# Nanobody substitutions against a Myb/SANT-like domain

The target is a Myb/SANT-like domain-containing protein from Rosoideae incertae sedis.

Target sequence: MLLSLTFSLFVLVIMEARKRIDKKQKGLTQGDDGGKYLQWNLEMDRSLADILRSEIKSGRKSDGGWKTTAFTSAALKMSAKYNIIVLKDNVKNHLKGWKKTYTAVADI

Starting nanobody, numbered sequentially along the chain: QVQLQESGGGLVQPGGSLRLSCAASGRISSDGYDSWFRQAPGKEREFVATASRSEPLAFYADSVQGRFTVSRDNAKNTVYLQMNSLKPEDTAVYYCAIKQRGRRGTNKQYWGQGTQVTVSS

In silico complex, binder last:
């Protein structure tokens, strides 16, 4: 469908930009309450993109944007795949970062 | 802090059913996840199931899809794993895990001690 194709093109732009943008990654930092801050890498980005394509095929994205359940579904699957803690807001916020990256690349 | 106590494990014949319980004490966020993992002797701990606390959404390992169901009783602060059509391959120690956001945007996970499930003819 057009939504799936559009998303695939968006992801191609993001993955190329992520390869060129050398991330100034601080190591994983532990919070005062014994929790951990999530750090994304390129392999996790690819996995998230694959999961989100399947969410489109499941109808969790429309012309109006992502359904909230898509972020939850992706978080559950990412958490299971990597045996780490990925929450709904981690996915949502990471996609905001992708959108910012895409916009910056498109304006150049 | 969150403490988790599993119960309901035991010995069952193939084709049988068990319901595992995971009682939680402490502060449980409404927007986290309830998960089950298992570990057979000599193998790595593997994912079984996870469910959102706030949305009717769950994800299951392929090996248990259609046979296992995660549910939650909010009044008792207890997570359940209903296991049907049990197979010898389901024999393992089952662990409950709770995932939620910490106070400063961190992610926190808590584990129970495990309960033994043995499926044997």
């Amino acid at each position: 469908m057009l939504l799936s194709l559009t998303f695939s093109l968006f992801v191609l732009v993001i993955m190329e930009a992520r390869k060129r943008i050398d991330k100034k990654q601080k190591g994983l930092t532990q919070g005062d309450d014994g929790g951990k801050y999530l750090q994304w890498n390129l392999e996790m980005d690819r996995s998230l993109a694959d999961i989100l394509r399947s969410e489109i095929k499941s109808g969790r994205k429309s012309d109006g944007g992502w359904k909230t359940t898509a972020f939850t579904s992706a978080a559950l699957k990412m958490s299971a795949k990597y045996n780490i803690i990925v929450l709904k807001d981690n996915v949502k916020n990471h996609l905001k970062g992708w959108k910012k990256t895409y916009t910056a690349v498109a304006d150049i | 802090q969150v403490q988790l106590q599993e119960s309901g494990g035991g010995l069952v014949q193939p084709g049988g059913s068990l319901r595992l319980s995971c009682a939680a004490s402490g502060r449980i966020s409404s927007d986290g996840y309830d998960s089950w993992f298992r570990q057979a002797p000599g193998k790595e701990r593997e994912f079984v199931a996870t469910a959102s606390r706030s949305e009717p959404l769950a994800f299951y390992a392929d090996s248990v899809q259609g046979r296992f169901t995660v549910s939650r009783d909010n009044a008792k602060n207890t997570v359940y794993l209903q296991m049907n059509s049990l197979k010898p391959e389901d024999t393992a120690v089952y662990y409950c895990a709770i995932k939620q956001r910490g106070r400063r945007g961190t992610n926190k996970q808590y584990w129970g001690q495990g309960t033994q499930v043995t499926v044997s003819s």

Every structure and every effect on binding described here is a computational prediction, not a measurement.

## Candidate 1: Y33R and L57Y

Computationally, the binder carrying Y33R and L57Y binds far less favorably than the starting design. Originally, Tyr33 in CDR1 lies against target Ala75, Leu76 and Leu87 and hydrogen-bonds to the Lys88 backbone, while Leu57 in CDR2 rests on target Thr69 and Thr72. The variant has no reliable placement. A charge beside that nonpolar patch may be costly, but either substitution could be responsible.

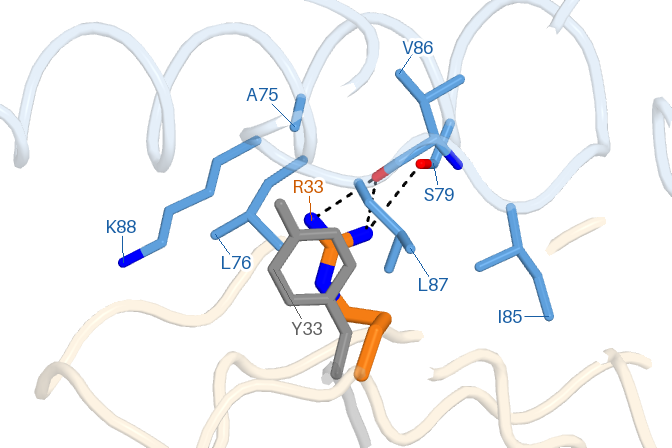
Y33R near target Ala75, Leu76, Leu87 and Lys88, with the old side chain gray, the new one orange and target residues blue. Dashes in these pictures mark polar contacts in a single prediction; the description keeps to bonds found in a majority of the models.

## Candidate 2: L57A and R101K

In the L57A, R101K variant, the predicted association is weaker than in the working design, still the starting sequence. No dependable pose emerges. Alanine offers less surface to target Thr69 and Thr72. In CDR3, lysine keeps the charge of Arg101 but may not reproduce its salt bridge with target Asp89.

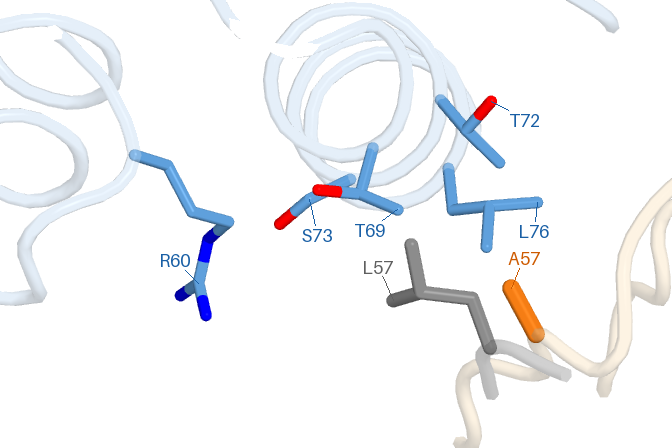
L57A near target Thr69, Thr72, Ser73 and Leu76.

## Candidate 3: G32A, Y33N and A58Y

With G32A, Y33N and A58Y, predicted binding goes up, and this becomes the working design. Asn33 keeps only the contact with target Leu76. Position 32 has no lasting contact before or after, and position 58 in CDR2 merely grazes Leu76 either way. Elsewhere, binder Lys99 gains contact with target Ser79, and binder Lys108 with target Gly35. The loops may settle better, though no single substitution can be credited.

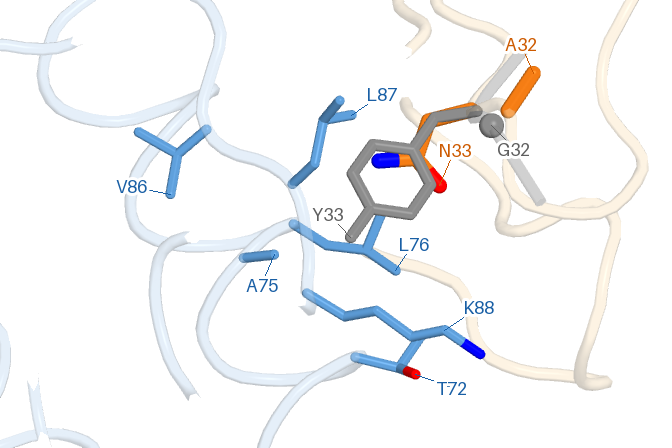
Y33N and G32A near target Ala75, Leu76, Leu87 and Lys88.

## Candidate 4: Y58F and R103K

The modelled interface with Y58F and R103K is about as good as that of the working design, which is retained. Phe58 brushes target Leu76 as tyrosine did. Lys103 in CDR3 preserves both the contact and the backbone hydrogen bond with target Asp33. A bond made through the main chain can plausibly survive such a conservative exchange.

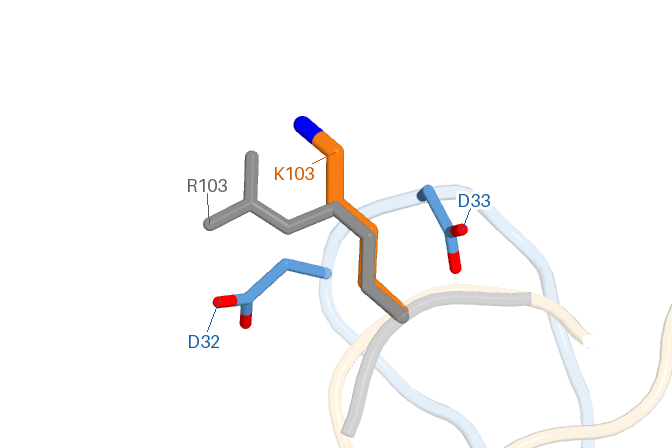
R103K beside target Asp32 and Asp33.

## Candidate 5: S52I and R101N

Together, S52I and R101N likely disfavor complex formation, and strongly. The variant cannot be placed with confidence. Ser52 in CDR2 only skims target Thr72 and Leu76, but there may be little room for anything larger. Asparagine at 101 also removes the positive charge that pairs with target Asp89.

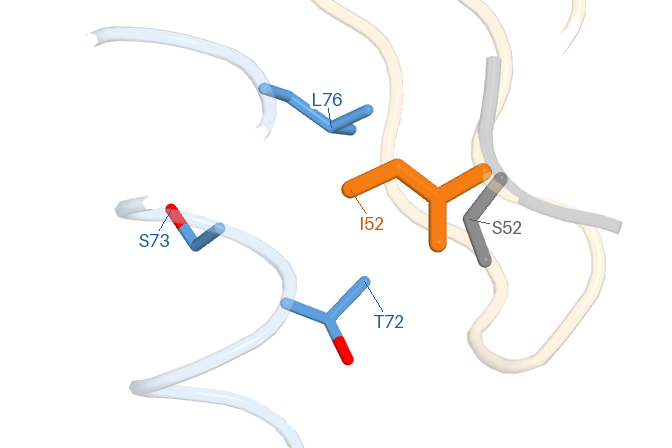
S52I near target Thr72, Ser73 and Leu76, with the variant laid onto the earlier design's pose.

## Candidate 6: S52L, S54F and N107W

The binder carrying S52L, S54F and N107W is computed to bind much less favorably than the working design. Its pose is unresolved. Both CDR2 serines make only glancing contacts, Ser54 with target Lys88. Asn107 in CDR3 is deeply engaged: it pairs backbone to backbone with target Lys36, hydrogen-bonds to Asn90 and the Ile85 backbone, and touches Ile85 and Leu87. Tryptophan probably fits this polar network poorly, although the other enlargements may contribute.

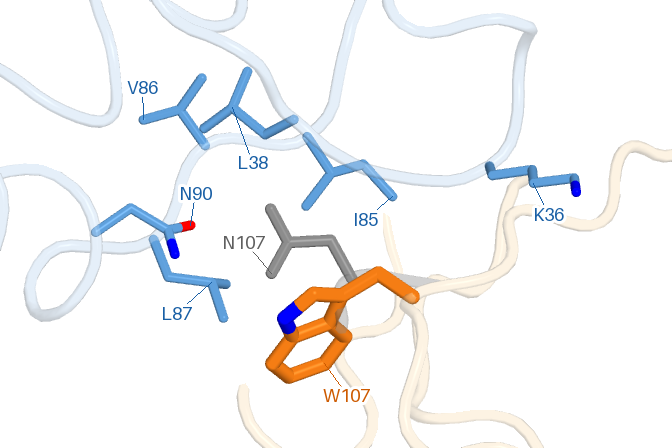
N107W among target Lys36, Ile85, Leu87 and Asn90.

## Candidate 7: Y58A and N107I

In the Y58A, N107I variant, the predicted association is far weaker. Ala58 still brushes target Leu76, but Ile107 loses the asparagine's hydrogen bonds and only skims target Gly35, Lys36 and Leu87. Those lost bonds are the likeliest cause.

CDR1 contacts also shift. Binder Asn33 leaves target Leu76 for Leu87 and the Val86 backbone, binder Ser35 meets target Ile85, and binder Asp31 loses its salt bridge with target Lys88.

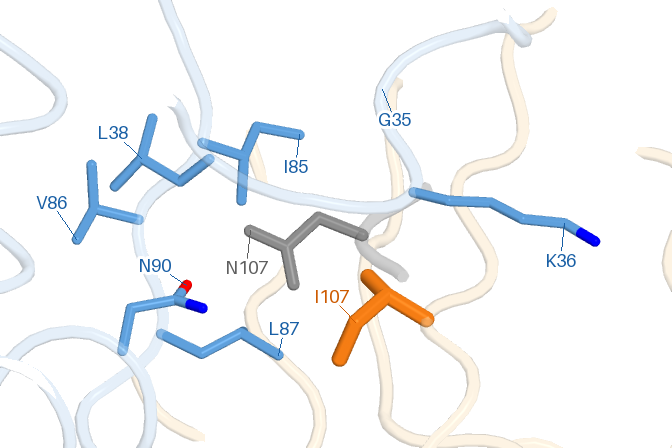
N107I near target Gly35, Lys36, Leu87 and Asn90.

## Candidate 8: E55R, L57I and K99I

With E55R, L57I and K99I, expected binding drops sharply. In CDR2, Arg55 touches target Thr68 and Thr69 but lacks the glutamate's hydrogen bond to Thr72. Ile57 trades target Thr69 and Ser73 for Leu76. In CDR3, Ile99 lies against target Ile85 and Leu87, giving up the lysine's Ser79 contact and its hydrogen bond to the Ile84 backbone. The new nonpolar contacts apparently fail to compensate for what is lost.

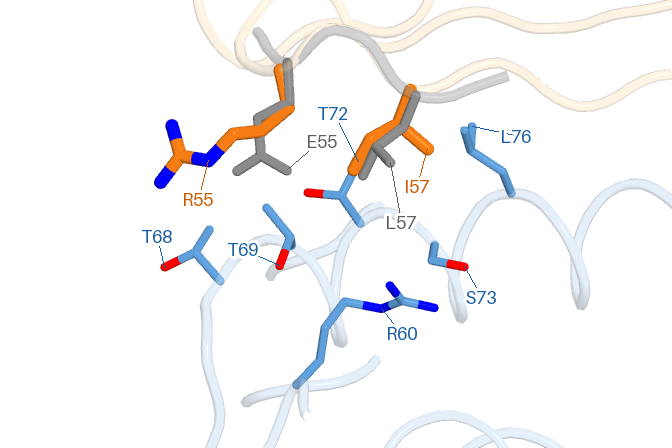
L57I and E55R near target Thr68, Thr69, Thr72 and Leu76.

## Candidate 9: T50Q and T106I

The predicted interface with T50Q and T106I is worse than that of the working design. Gln50 in CDR2 keeps its contact with target Leu76 and adds a hydrogen bond to Ser79. In CDR3, Thr106 hydrogen-bonds to target Asp33 and nestles against Gly35, Lys36 and Tyr37, whereas Ile106 holds no lasting contact. The bulkier, nonpolar side chain may suit this loop poorly. Binder Asn33 and Ser35 shift as in candidate 7.

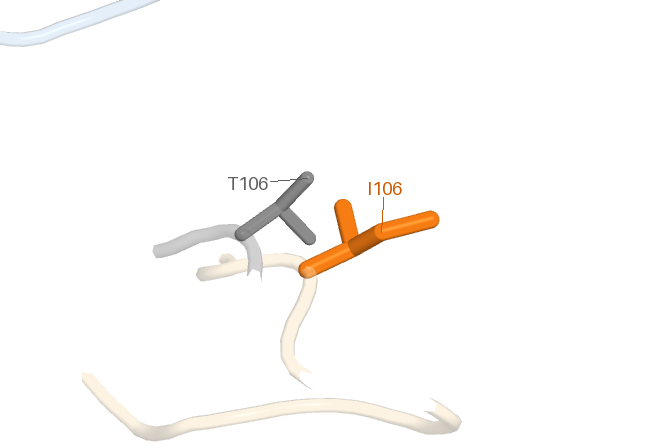
T106I, with the old binder laid onto the new pose and no target residue close enough to be drawn.

## Candidate 10: D31Y, Q100S and G102K

D31Y, Q100S and G102K likely leave complex formation about unaffected, and the working design stays. Tyr31 in CDR1 forfeits the salt bridge with target Lys88, only brushing it and Leu87. In CDR3, Ser100 grazes target Leu87 as glutamine did, and Lys102 loses the glycine's faint contact with target Asp33. These positions appear peripheral, unless opposing effects cancel. The Asn33 and Ser35 shift recurs, so it does not itself signal a loss.

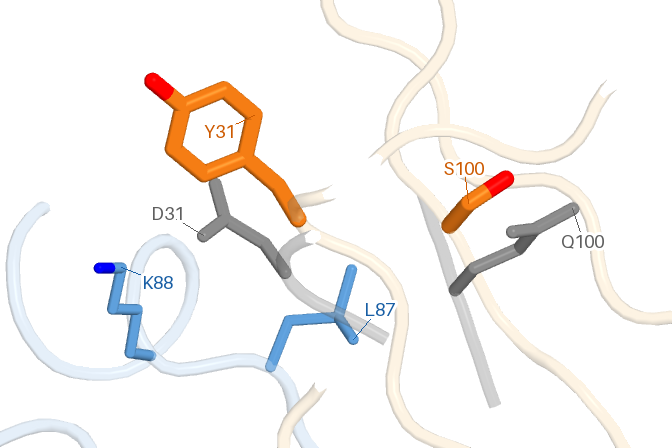
D31Y and Q100S beside target Leu87 and Lys88.

## Candidate 11: L57W, T106I and N107H

Computationally, the binder carrying L57W, T106I and N107H binds less favorably than the working design. Trp57 keeps the leucine's contacts and reaches target Arg60 as well. Ile106, however, only skims target Gly35 and Lys36. His107 retains the hydrogen bond to target Asn90 but loses those to the Lys36 and Ile85 backbones. A looser CDR3 plausibly outweighs the wider CDR2 contact.

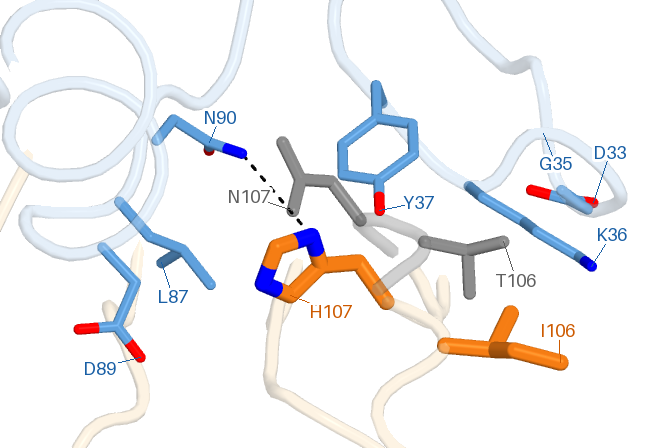
N107H and T106I near target Asp33, Gly35, Lys36 and Asn90.

## Candidate 12: L57V and T106G

In the L57V, T106G variant, the predicted association is stronger, making it the new working design. Val57 keeps target Thr69, Thr72 and Ser73 and adds Leu76, while neighboring binder Glu55 gains a hydrogen bond to target Thr68. Gly106 loses the bond to target Asp33 and only brushes the loop beyond it. The compact valine may seat CDR2 better against the helix, but glycine's flexibility could also contribute.

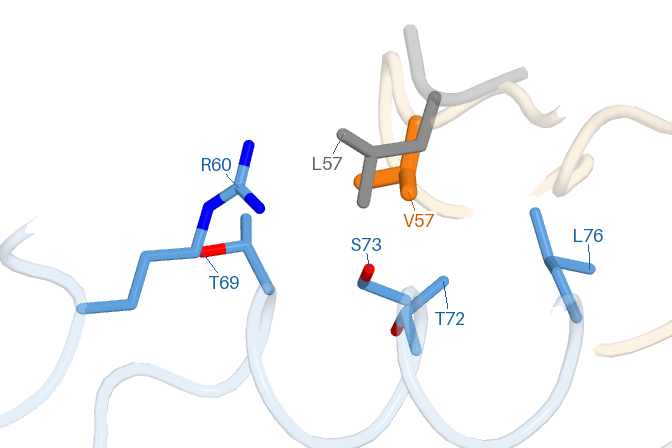
L57V near target Thr69, Thr72, Ser73 and Leu76.

## Candidate 13: S52R and F59Y

With S52R and F59Y, predicted binding falls steeply, and no trustworthy pose remains. Phe59 in CDR2 normally lies against target Lys77 and Ala80, where an added hydroxyl might be awkward. Arginine is also far larger than Ser52, and like isoleucine and leucine it may crowd target Thr72 and Leu76.

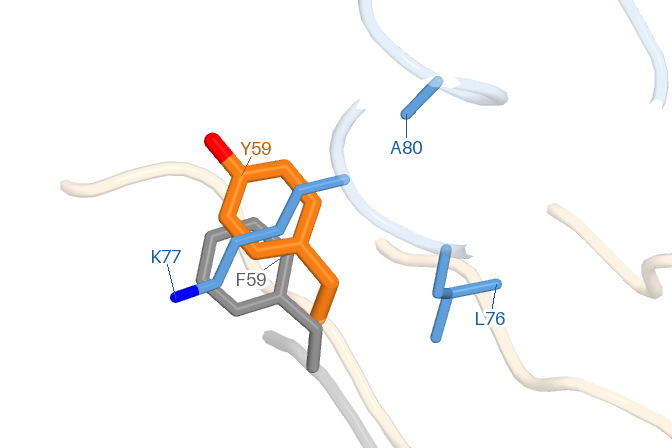
F59Y beside target Leu76, Lys77 and Ala80.

## Candidate 14: E55S, N107W and K108H

The modelled interface with E55S, N107W and K108H is far worse than that of the working design. The variant's position is uncertain, so only the former contacts offer clues. Serine is probably too short to replace the hydrogen bonds from Glu55 to target Thr68, Thr72 and the Thr69 backbone. Tryptophan again replaces the well-connected Asn107, and histidine may not match the reach of Lys108 in CDR3 to the target Asp33 backbone.

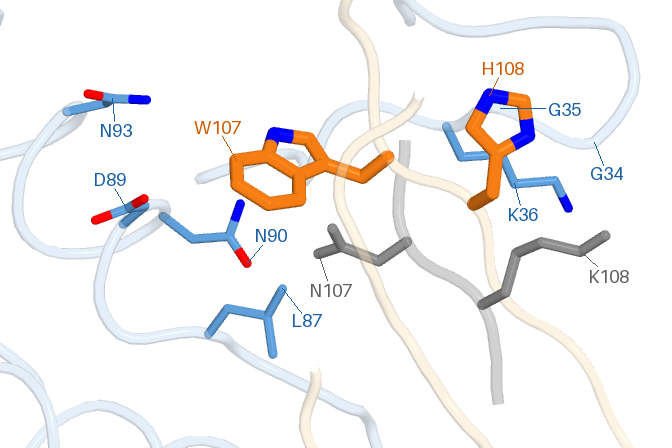
N107W and K108H near target Gly34, Gly35, Lys36 and Asn90.

## Candidate 15: E55V and K108V

E55V and K108V are predicted to disfavor complex formation heavily. Val55 touches target Thr72 but makes none of the glutamate's hydrogen bonds. Val108 loses the bond to the target Asp33 backbone and scarcely reaches Asp33 or Gly35. Short nonpolar side chains seem poor replacements for long polar ones at these sites, though their shares of the loss are unknown.

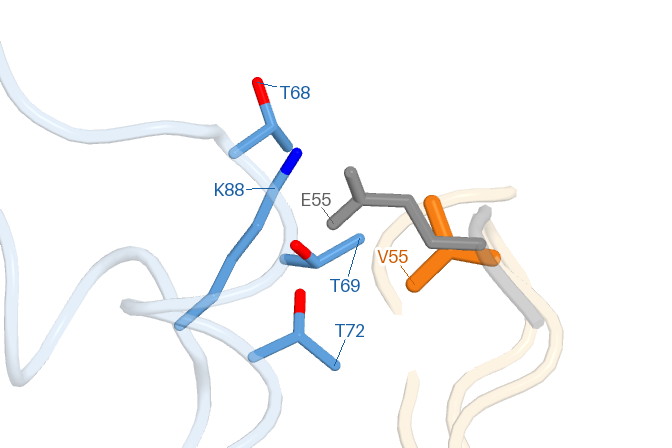
E55V near target Thr68, Thr69 and Thr72.

## Candidate 16: N33W, V57F and G102F

The binder carrying N33W, V57F and G102F is computed to bind far less favorably, and has no credible pose. Rings replace Asn33 beside target Leu76, Val57 on the same helix, and Gly102 near target Asp33. Bulk alone is an incomplete explanation, since earlier complexes accommodate Tyr33, Trp57 and Lys102, and the contacts do not identify the cause.

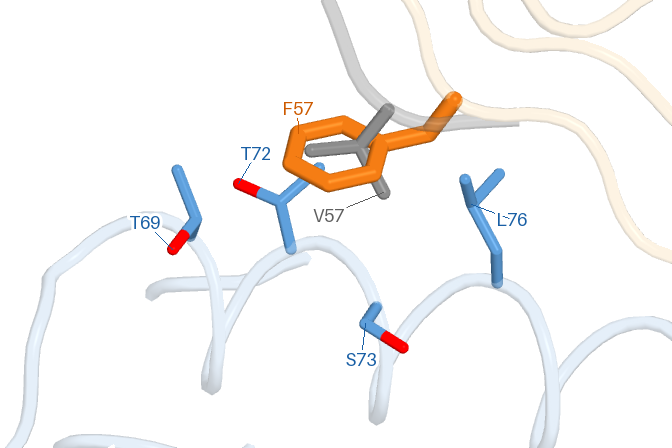
V57F near target Thr69, Thr72, Ser73 and Leu76.

## Candidate 17: G106T and N107D

In the G106T, N107D variant, the predicted association is stronger than in the working design, and both substitutions are kept. The restored Thr106 again hydrogen-bonds to target Asp33 and fits against Gly35, Lys36 and Tyr37. Asp107, close to asparagine in shape, preserves the Lys36 backbone pairing and the Asn90 hydrogen bond, while releasing Ile85 and Leu87.

The Asn33 and Ser35 shift returns. Binder Asp31 loses its salt bridge with target Lys88, but also a potentially repulsive approach to Asp89. A firmer hold on the target loop may explain the gain, though neither substitution is tested alone.

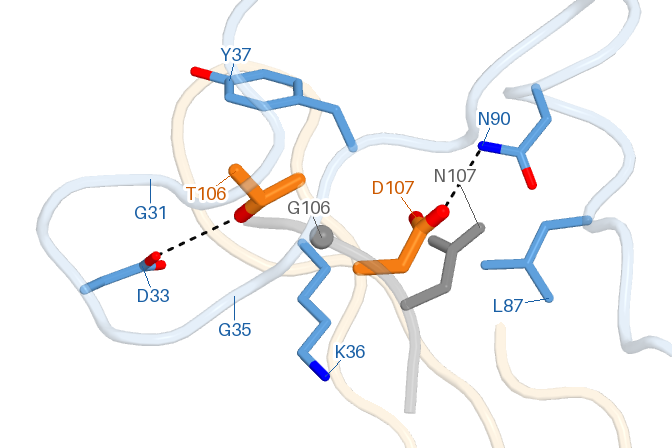
N107D and G106T near target Asp33, Gly35, Lys36, Tyr37 and Asn90.

## What the target asks of a binder

Candidate 17 is the best design overall. It carries G32A, Y33N, L57V, A58Y and N107D, has a confidently modelled interface, and is predicted to bind far better than the starting nanobody.

Final sequence: QVQLQESGGGLVQPGGSLRLSCAASGRISSDANDSWFRQAPGKEREFVATASRSEPVYFYADSVQGRFTVSRDNAKNTVYLQMNSLKPEDTAVYYCAIKQRGRRGTDKQYWGQGTQVTVSS

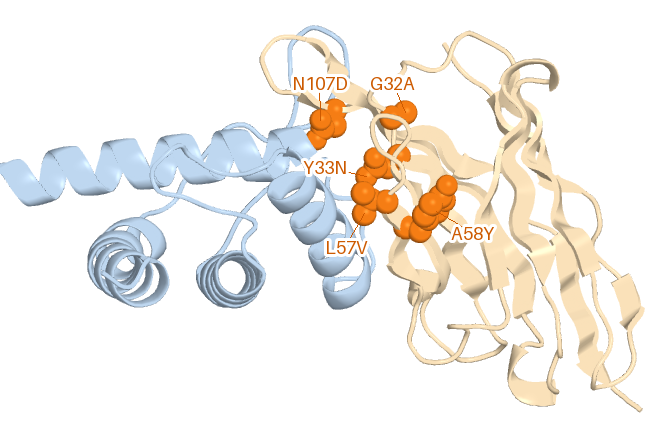
The final complex, with the target pale blue, the binder pale orange and side chains that differ from the start as orange spheres.

Because substitutions come in groups, preferences at single positions remain inferences. Along the target helix from Thr68 to Ala80, the predictions favor a hydrogen-bonding glutamate at binder position 55, a compact valine at 57, a small serine at 52 and phenylalanine at 59. Over the target stretch from Asn83 to Leu87, the final model places the binder's framework residues Phe37 and Phe47, together with Asn33, Ser35, Lys99 and Gln109.

In CDR3, the favored design offers positive side chains to acidic partners: Arg101 to target Asp89, Arg104 to Asp32, and Lys108 beside Asp33. It holds the target loop through Thr106, although glycine is tolerated there, and through a short polar residue at 107, aspartate or asparagine, that maintains the bonds to target Lys36 and Asn90. Binder positions 31, 100 and 102 appear more permissive, as do conservative changes at 58 and 103.

The predictions argue against enlarging Ser52, replacing Glu55, Arg101 or Lys108, placing isoleucine at 106, or putting hydrophobic or aromatic residues at 107. Overall, they favor compact side chains and preserved hydrogen bonds over added bulk.